Mutating an antibody Fv against an iron-only hydrogenase system regulator

The target is the iron-only hydrogenase system regulator from Bacillota, possibly a single domain of it: MNRDICIVGILVDERSCQAPEVQEVLTKHGSRILSRNGIPDPGKERGIITLTMQASDEERISLENDLNGIGGVYTKSFCLAKAIE

The starting antibody Fv is: VH: EVQLVQSGAEVKKPGASVKVSCKASGYTFTVSWMHWVRQAPGQGLEWIGGIYPDDGRTKYRQKFQGRVTMTADTSTSTVYMELSSLRSEDTAVYYCARQGSGEDEDDYYMSFDVWGQGTLVTVSS VL: DVQVTQSPSSLSASVGDRVTITCRSSQSVTNDFGINMLSWYLHKPGKAPQLLIYEGSNRASGVPDRFSGSGSGTDFTLTISSLQPEDFATYYCMQSFLYPLTFGQGTKVEIK

Numbering is sequential along each chain and follows no antibody scheme. Binder residues always carry VH or VL, and unmarked residues are the target's. All structures and binding outcomes here are computed predictions, with no experiment behind them.

VH faces a mostly helical surface that includes E21, K28, S62, N65, D66 and N68. VL meets the strand residues L11 and Y74 and the loops around D13, R15, R46 and G71.

Problem: VL D32, in CDR-L1, forms a salt bridge with R15, lies near the like-charged D13, and packs and hydrogen-bonds with R46. What does VL D32Y do to affinity?

Solution: Nothing meaningful; predicted affinity holds steady, and the starting design stays. The tyrosine rests against D13 and R46 and hydrogen-bonds to R46, perhaps offsetting the lost salt bridge.

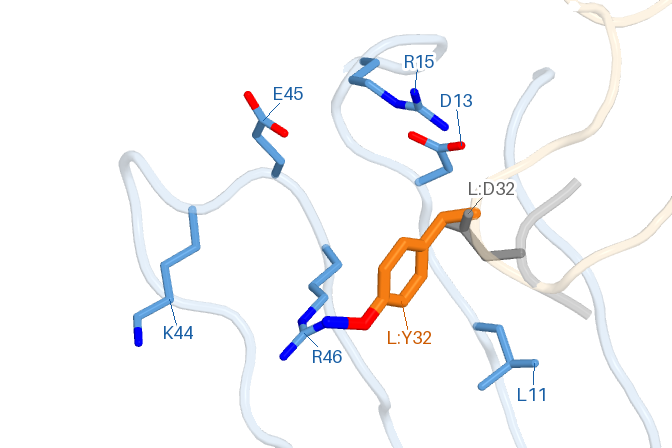
VL D32Y near D13, R15 and R46, with the old side chain gray, the new one orange and target residues blue. Here and below, any dashes link polar atoms that lie close in one sampled model; the description keeps to bonds found in a majority of the models.

Problem: VH Y52, in CDR-H2, hydrogen-bonds to the S62 backbone and lies against N65 and D66. Can VH Y52K be regarded as beneficial for engaging the target?

Solution: Yes, it is predicted to be beneficial, and this mutant becomes the best design so far. The lysine keeps the backbone bond and adds a hydrogen bond to the S62 side chain and a salt bridge with D66. These polar pairings probably outweigh repulsion from nearby K28.

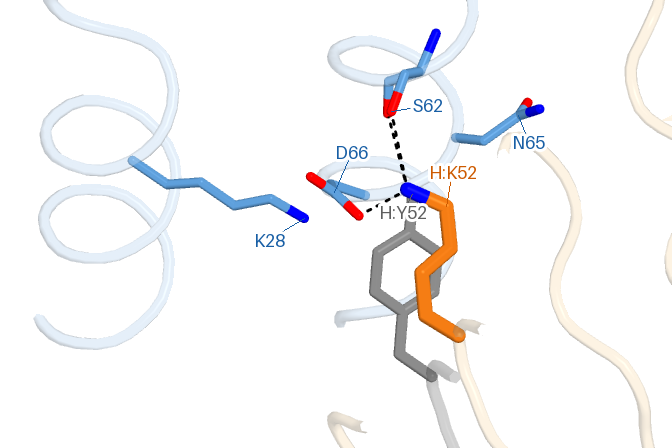
VH Y52K with K28, S62, N65 and D66.

Problem: VH S101, in CDR-H3, only grazes I61 and N65. Does VH S101G weaken or strengthen binding?

Solution: Neither; modelled binding is steady, and serine stays. Glycine makes no lasting contact, but there seems to be little to lose here.

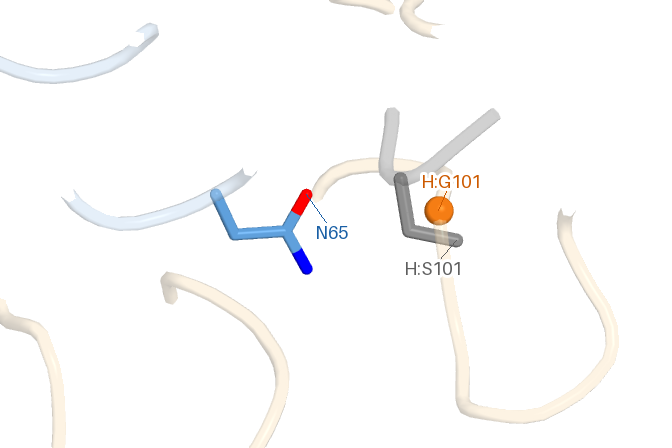
VH S101G beside N65.

Problem: In the best design so far, VL D32 merely brushes L11 and R46. What does VL D32M do to affinity?

Solution: Computed affinity is about the same, so the mutation is left out. Methionine lies against D13 and R46, but this extra packing apparently adds little on so charged a surface.

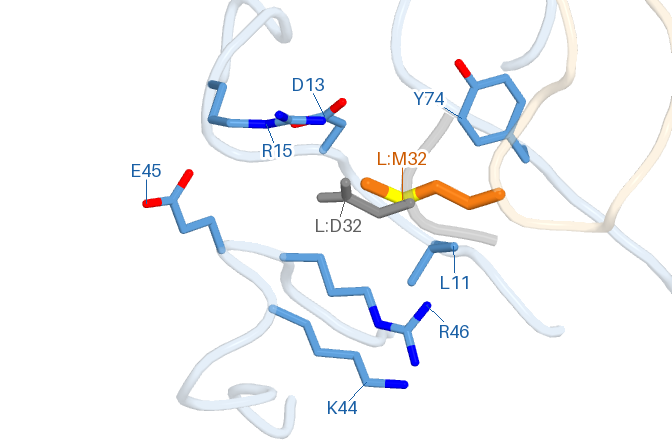
VL D32M among L11, D13, R15 and R46.

Problem: VL L98, in CDR-L3, now has no consistent target contact. Is VL L98Y beneficial?

Solution: No, it is predicted to be inconsequential and is not kept. The tyrosine just reaches R15. VL D32 regains its R15 salt bridge while VL F33 trades Y74 and K76 for R46, changes that may cancel out.

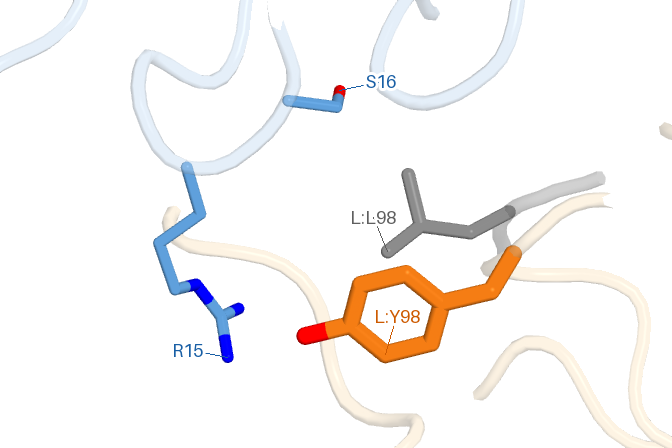
VL L98Y near R15 and S16.

Problem: VH Q99, in CDR-H3, makes no lasting contact with the target. Does VH Q99R weaken or strengthen binding?

Solution: It strengthens predicted binding and joins VH Y52K in the best design so far. Arginine hydrogen-bonds to the N68 backbone, probably because its longer side chain reaches a carbonyl that glutamine cannot.

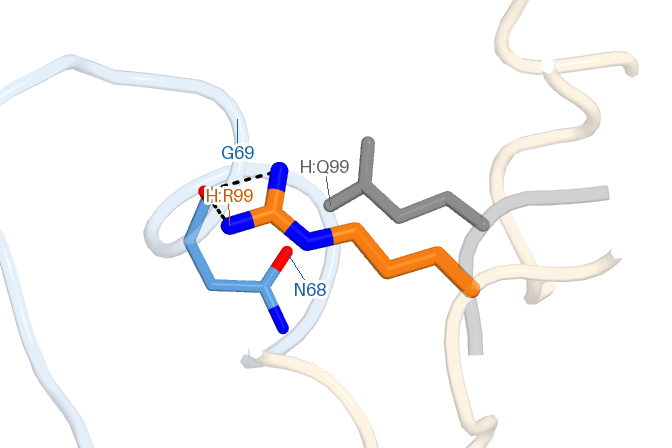
VH Q99R with N68 and G69.

Problem: VH S32, in CDR-H1, touches N65 only lightly. What does VH S32G do to affinity?

Solution: It sharply lowers predicted affinity and is dropped. Glycine touches N65 just as lightly, so local contacts do not explain the loss. Distant bonds from VL S28 and VL T30 to R15 disappear, possibly because a looser loop changes how the Fv sits.

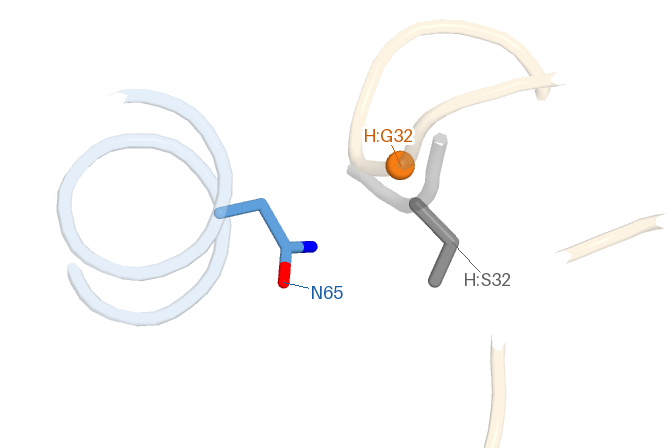
VH S32G beside N65.

Problem: VL F97, in CDR-L3, lies against D13, R15 and G72, and pairs backbone to backbone with G72. Can VL F97S be considered beneficial?

Solution: No, it is modelled as detrimental, and phenylalanine stays. Serine only skims R15 and G72, and VL D32 loses its hold on D13. The large ring likely fills space that supports both loops.

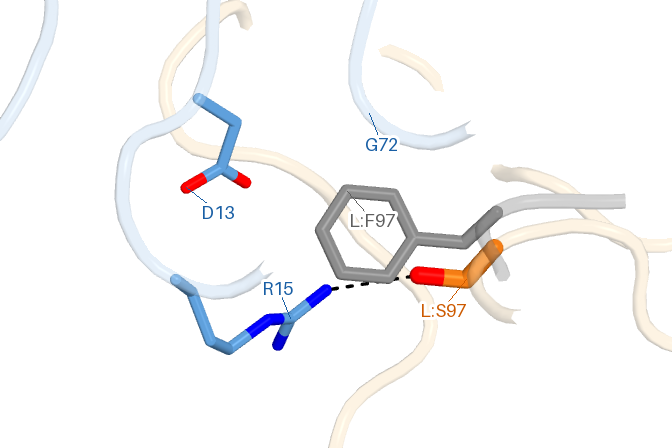
VL F97S with D13, R15 and G72.

Problem: VL F33, in CDR-L1, nestles against L11 and I48. Does VL F33N weaken or strengthen binding?

Solution: It greatly weakens computed binding and is discarded. Asparagine contacts L11 and Y74 but not I48, and neighbouring backbone bonds to R15 vanish. A small polar amide is probably a poor match for this hydrophobic patch.

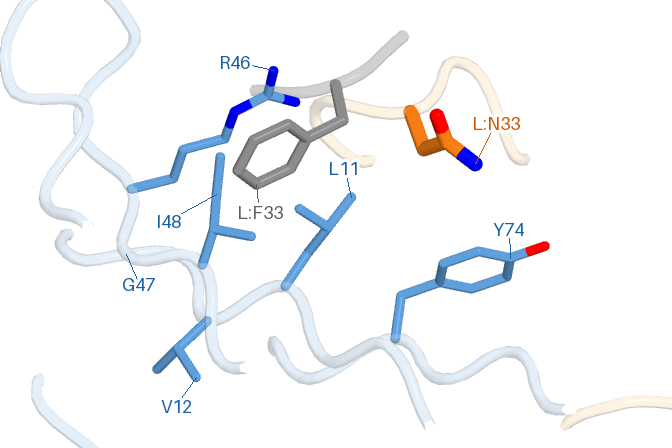
VL F33N among L11, R46, I48 and Y74.

Problem: VL N31, in CDR-L1, makes glancing contact with D13, R15 and Y74. What does VL N31Y do to affinity?

Solution: Expected affinity falls steeply, so asparagine stays. The Fv adopts a different pose, with the tyrosine against C17 and A19, which suggests that the original arrangement has no room for the ring.

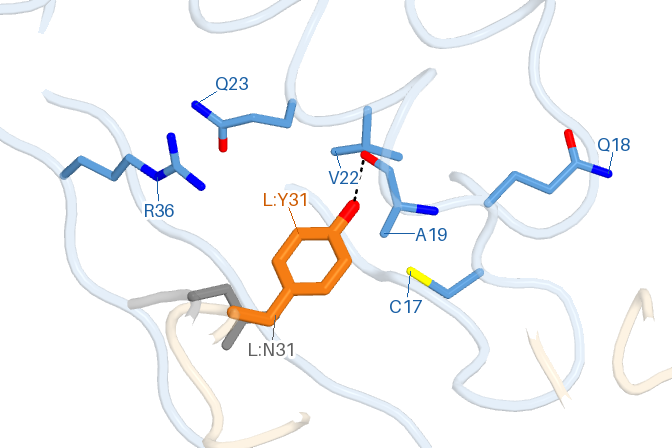
VL N31Y near C17, Q18 and A19, with the old binder laid onto the new pose.

Problem: VH G100, in CDR-H3, scarcely meets N65. Is VH G100T beneficial for engagement?

Solution: No, it is predicted to be detrimental and is not kept. Threonine adds no real contact, while VH K52 loses its packing with N65. A branched side chain may distort a loop shape that glycine allows.

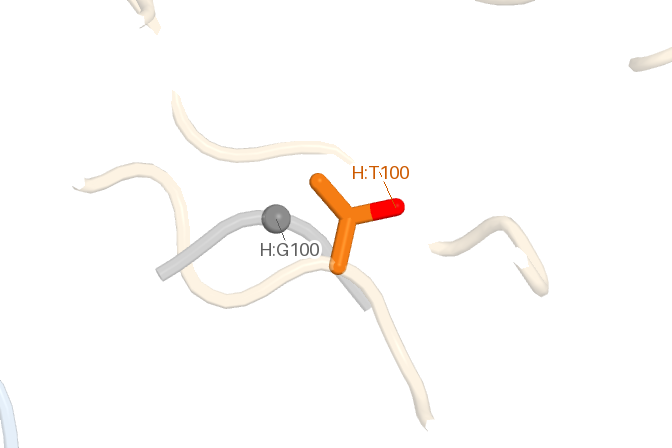
VH G100T, with no target residue close enough to draw.

Problem: VH R57, in CDR-H2, forms a salt bridge with D66 but sits near the positive K28. Does VH R57N weaken or strengthen binding?

Solution: Neither; predicted binding is steady, and arginine remains. Asparagine has no stable target contact, so an attraction and a repulsion go together and may balance.

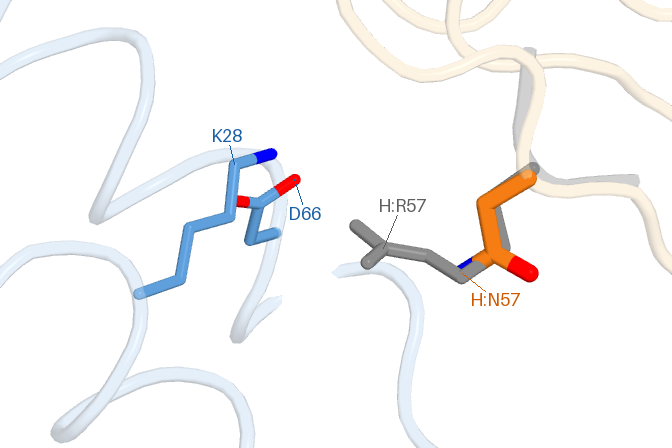
VH R57N with K28 and D66.

Problem: With VH R99 in place, VH S101 now hydrogen-bonds to N65 through its backbone. What does VH S101G do to affinity in this setting?

Solution: It lowers modelled affinity, and serine stays. Glycine loses the bond, perhaps by making the backbone more mobile. That bond was absent when the same mutation was neutral, which may explain the difference.

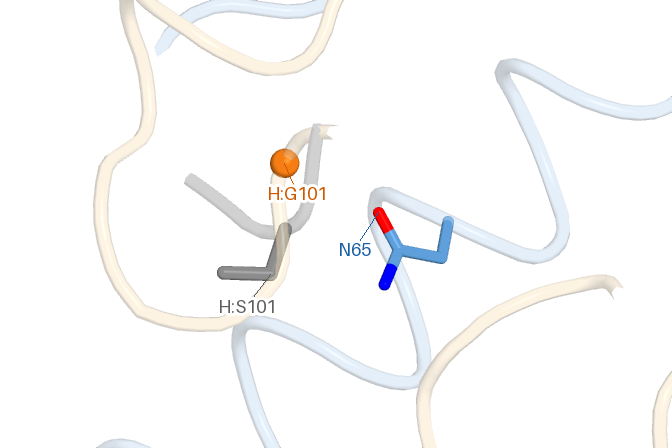
VH S101G next to N65.

Problem: VL D32 now packs with D13 and R46 and hydrogen-bonds with D13 and the E14 backbone, despite sharing the charge of both acids. Can VL D32N be regarded as beneficial?

Solution: No, the computed effect is inconsequential, and aspartate stays. The neutral amide removes the repulsion, and the residue hydrogen-bonds with D13, R15, R46 and the backbones of K44 and E45. However, VL S28 loses its bond to R15 and VL F97 its bond to G72, possibly cancelling the gain.

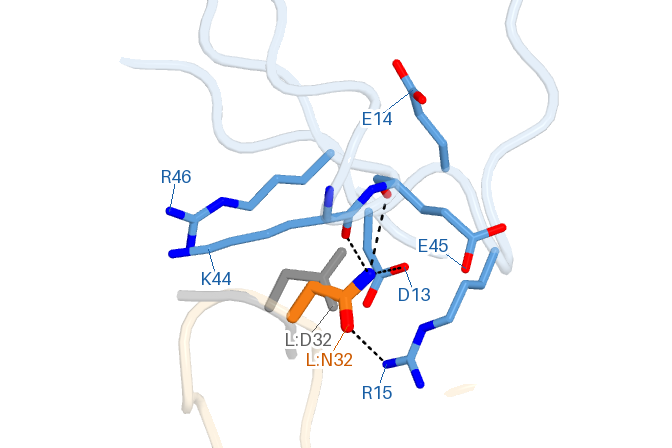
VL D32N among D13, E14, R15, K44, E45 and R46.

Problem: VH K52 hydrogen-bonds to S62, rests on N65 and forms a salt bridge with D66. Does VH K52L weaken or strengthen binding?

Solution: It severely weakens predicted binding, so lysine is retained. Leucine only leans on D66, and the bonds from VH W33 to N65 and VH D54 to S62 are lost. With tyrosine also trailing lysine, this spot appears to favor a positive hydrogen-bond donor.

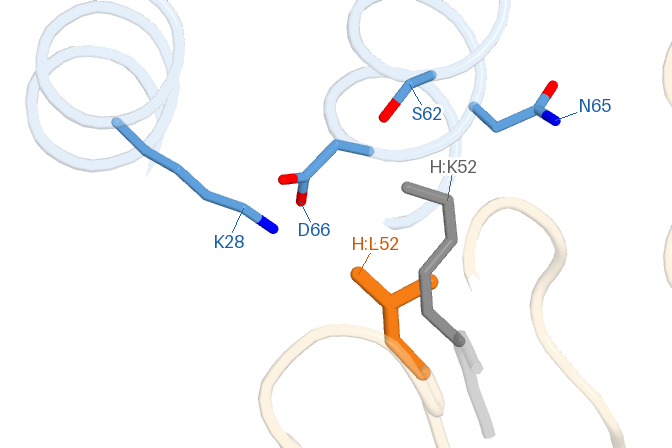
VH K52L with K28, S62, N65 and D66.

Problem: VH V31, in CDR-H1, sits against E58, I61 and S62, and its backbone bonds to N65. What does VH V31R do to affinity?

Solution: It lowers computed affinity by a wide margin and is dropped. Arginine gains a salt bridge with E58, but the pose shifts, and VH K52 and VH D54 lose hydrogen bonds to S62. The long side chain probably disturbs a snug fit against the helix.

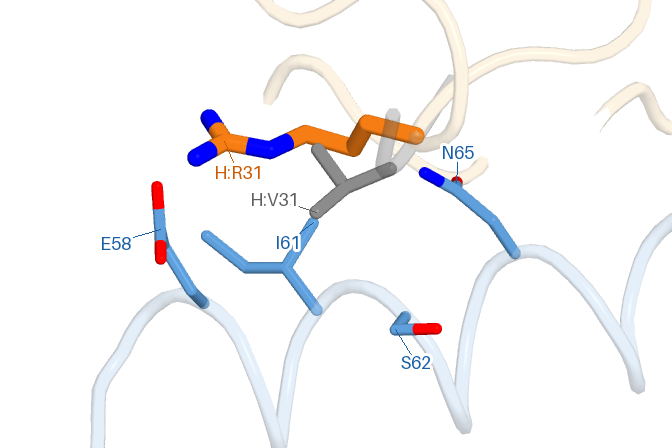
VH V31R with E58, I61, S62 and N65.

Problem: VH Y109, in CDR-H3, lies against N68 and hydrogen-bonds to the T75 backbone. Is VH Y109K beneficial?

Solution: Yes, it is predicted to be beneficial and is carried forward. Lysine exchanges those contacts for a salt bridge with E64. Pairing with this helix's acidic side chain seems to be worth more than the ring's contacts.

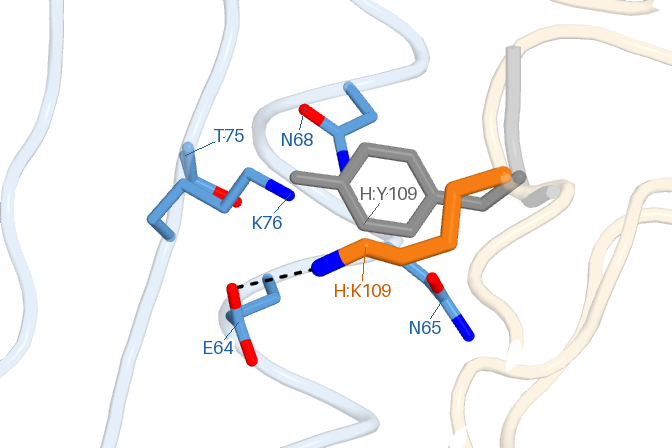
VH Y109K with E64, N68 and T75.

The best design overall combines VH Y52K, VH Q99R and VH Y109K, and is predicted to bind far better than the start, with a confidently modelled interface: VH: EVQLVQSGAEVKKPGASVKVSCKASGYTFTVSWMHWVRQAPGQGLEWIGGIKPDDGRTKYRQKFQGRVTMTADTSTSTVYMELSSLRSEDTAVYYCARRGSGEDEDDYKMSFDVWGQGTLVTVSS VL: DVQVTQSPSSLSASVGDRVTITCRSSQSVTNDFGINMLSWYLHKPGKAPQLLIYEGSNRASGVPDRFSGSGSGTDFTLTISSLQPEDFATYYCMQSFLYPLTFGQGTKVEIK

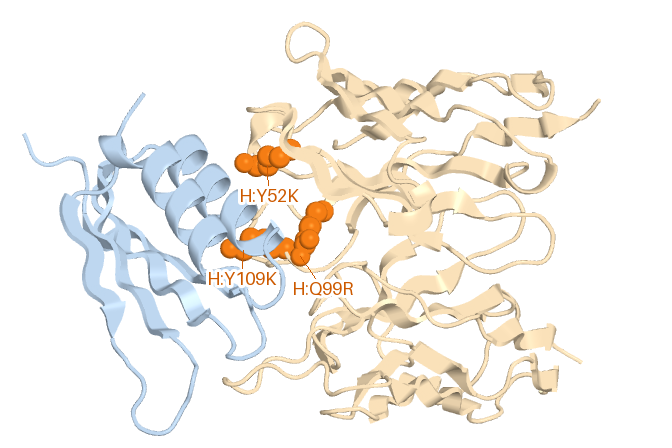
The final complex, with the target pale blue, the binder pale orange and the changed side chains as orange spheres.

For this target, the predictions favor long, positive side chains with specific partners on the helix spanning S62 to N68: VH K52 for S62 and D66, VH R99 for the N68 backbone, and VH K109 for E64. They also favor aromatic bulk at VL F33, over L11 and I48, and at VL F97, beside D13, R15 and G72. VL D32, VL L98 and VH R57 tolerate the replacements tried, without predicted gain.

The predictions disfavor leucine in place of VH K52, small polar replacements for either phenylalanine, and larger side chains at VH V31, VH G100 or VL N31, even where a new salt bridge results. They also argue against glycine at VH S32, or at VH S101 once its backbone engages N65, since residues with little side-chain contact may still hold the loops in shape.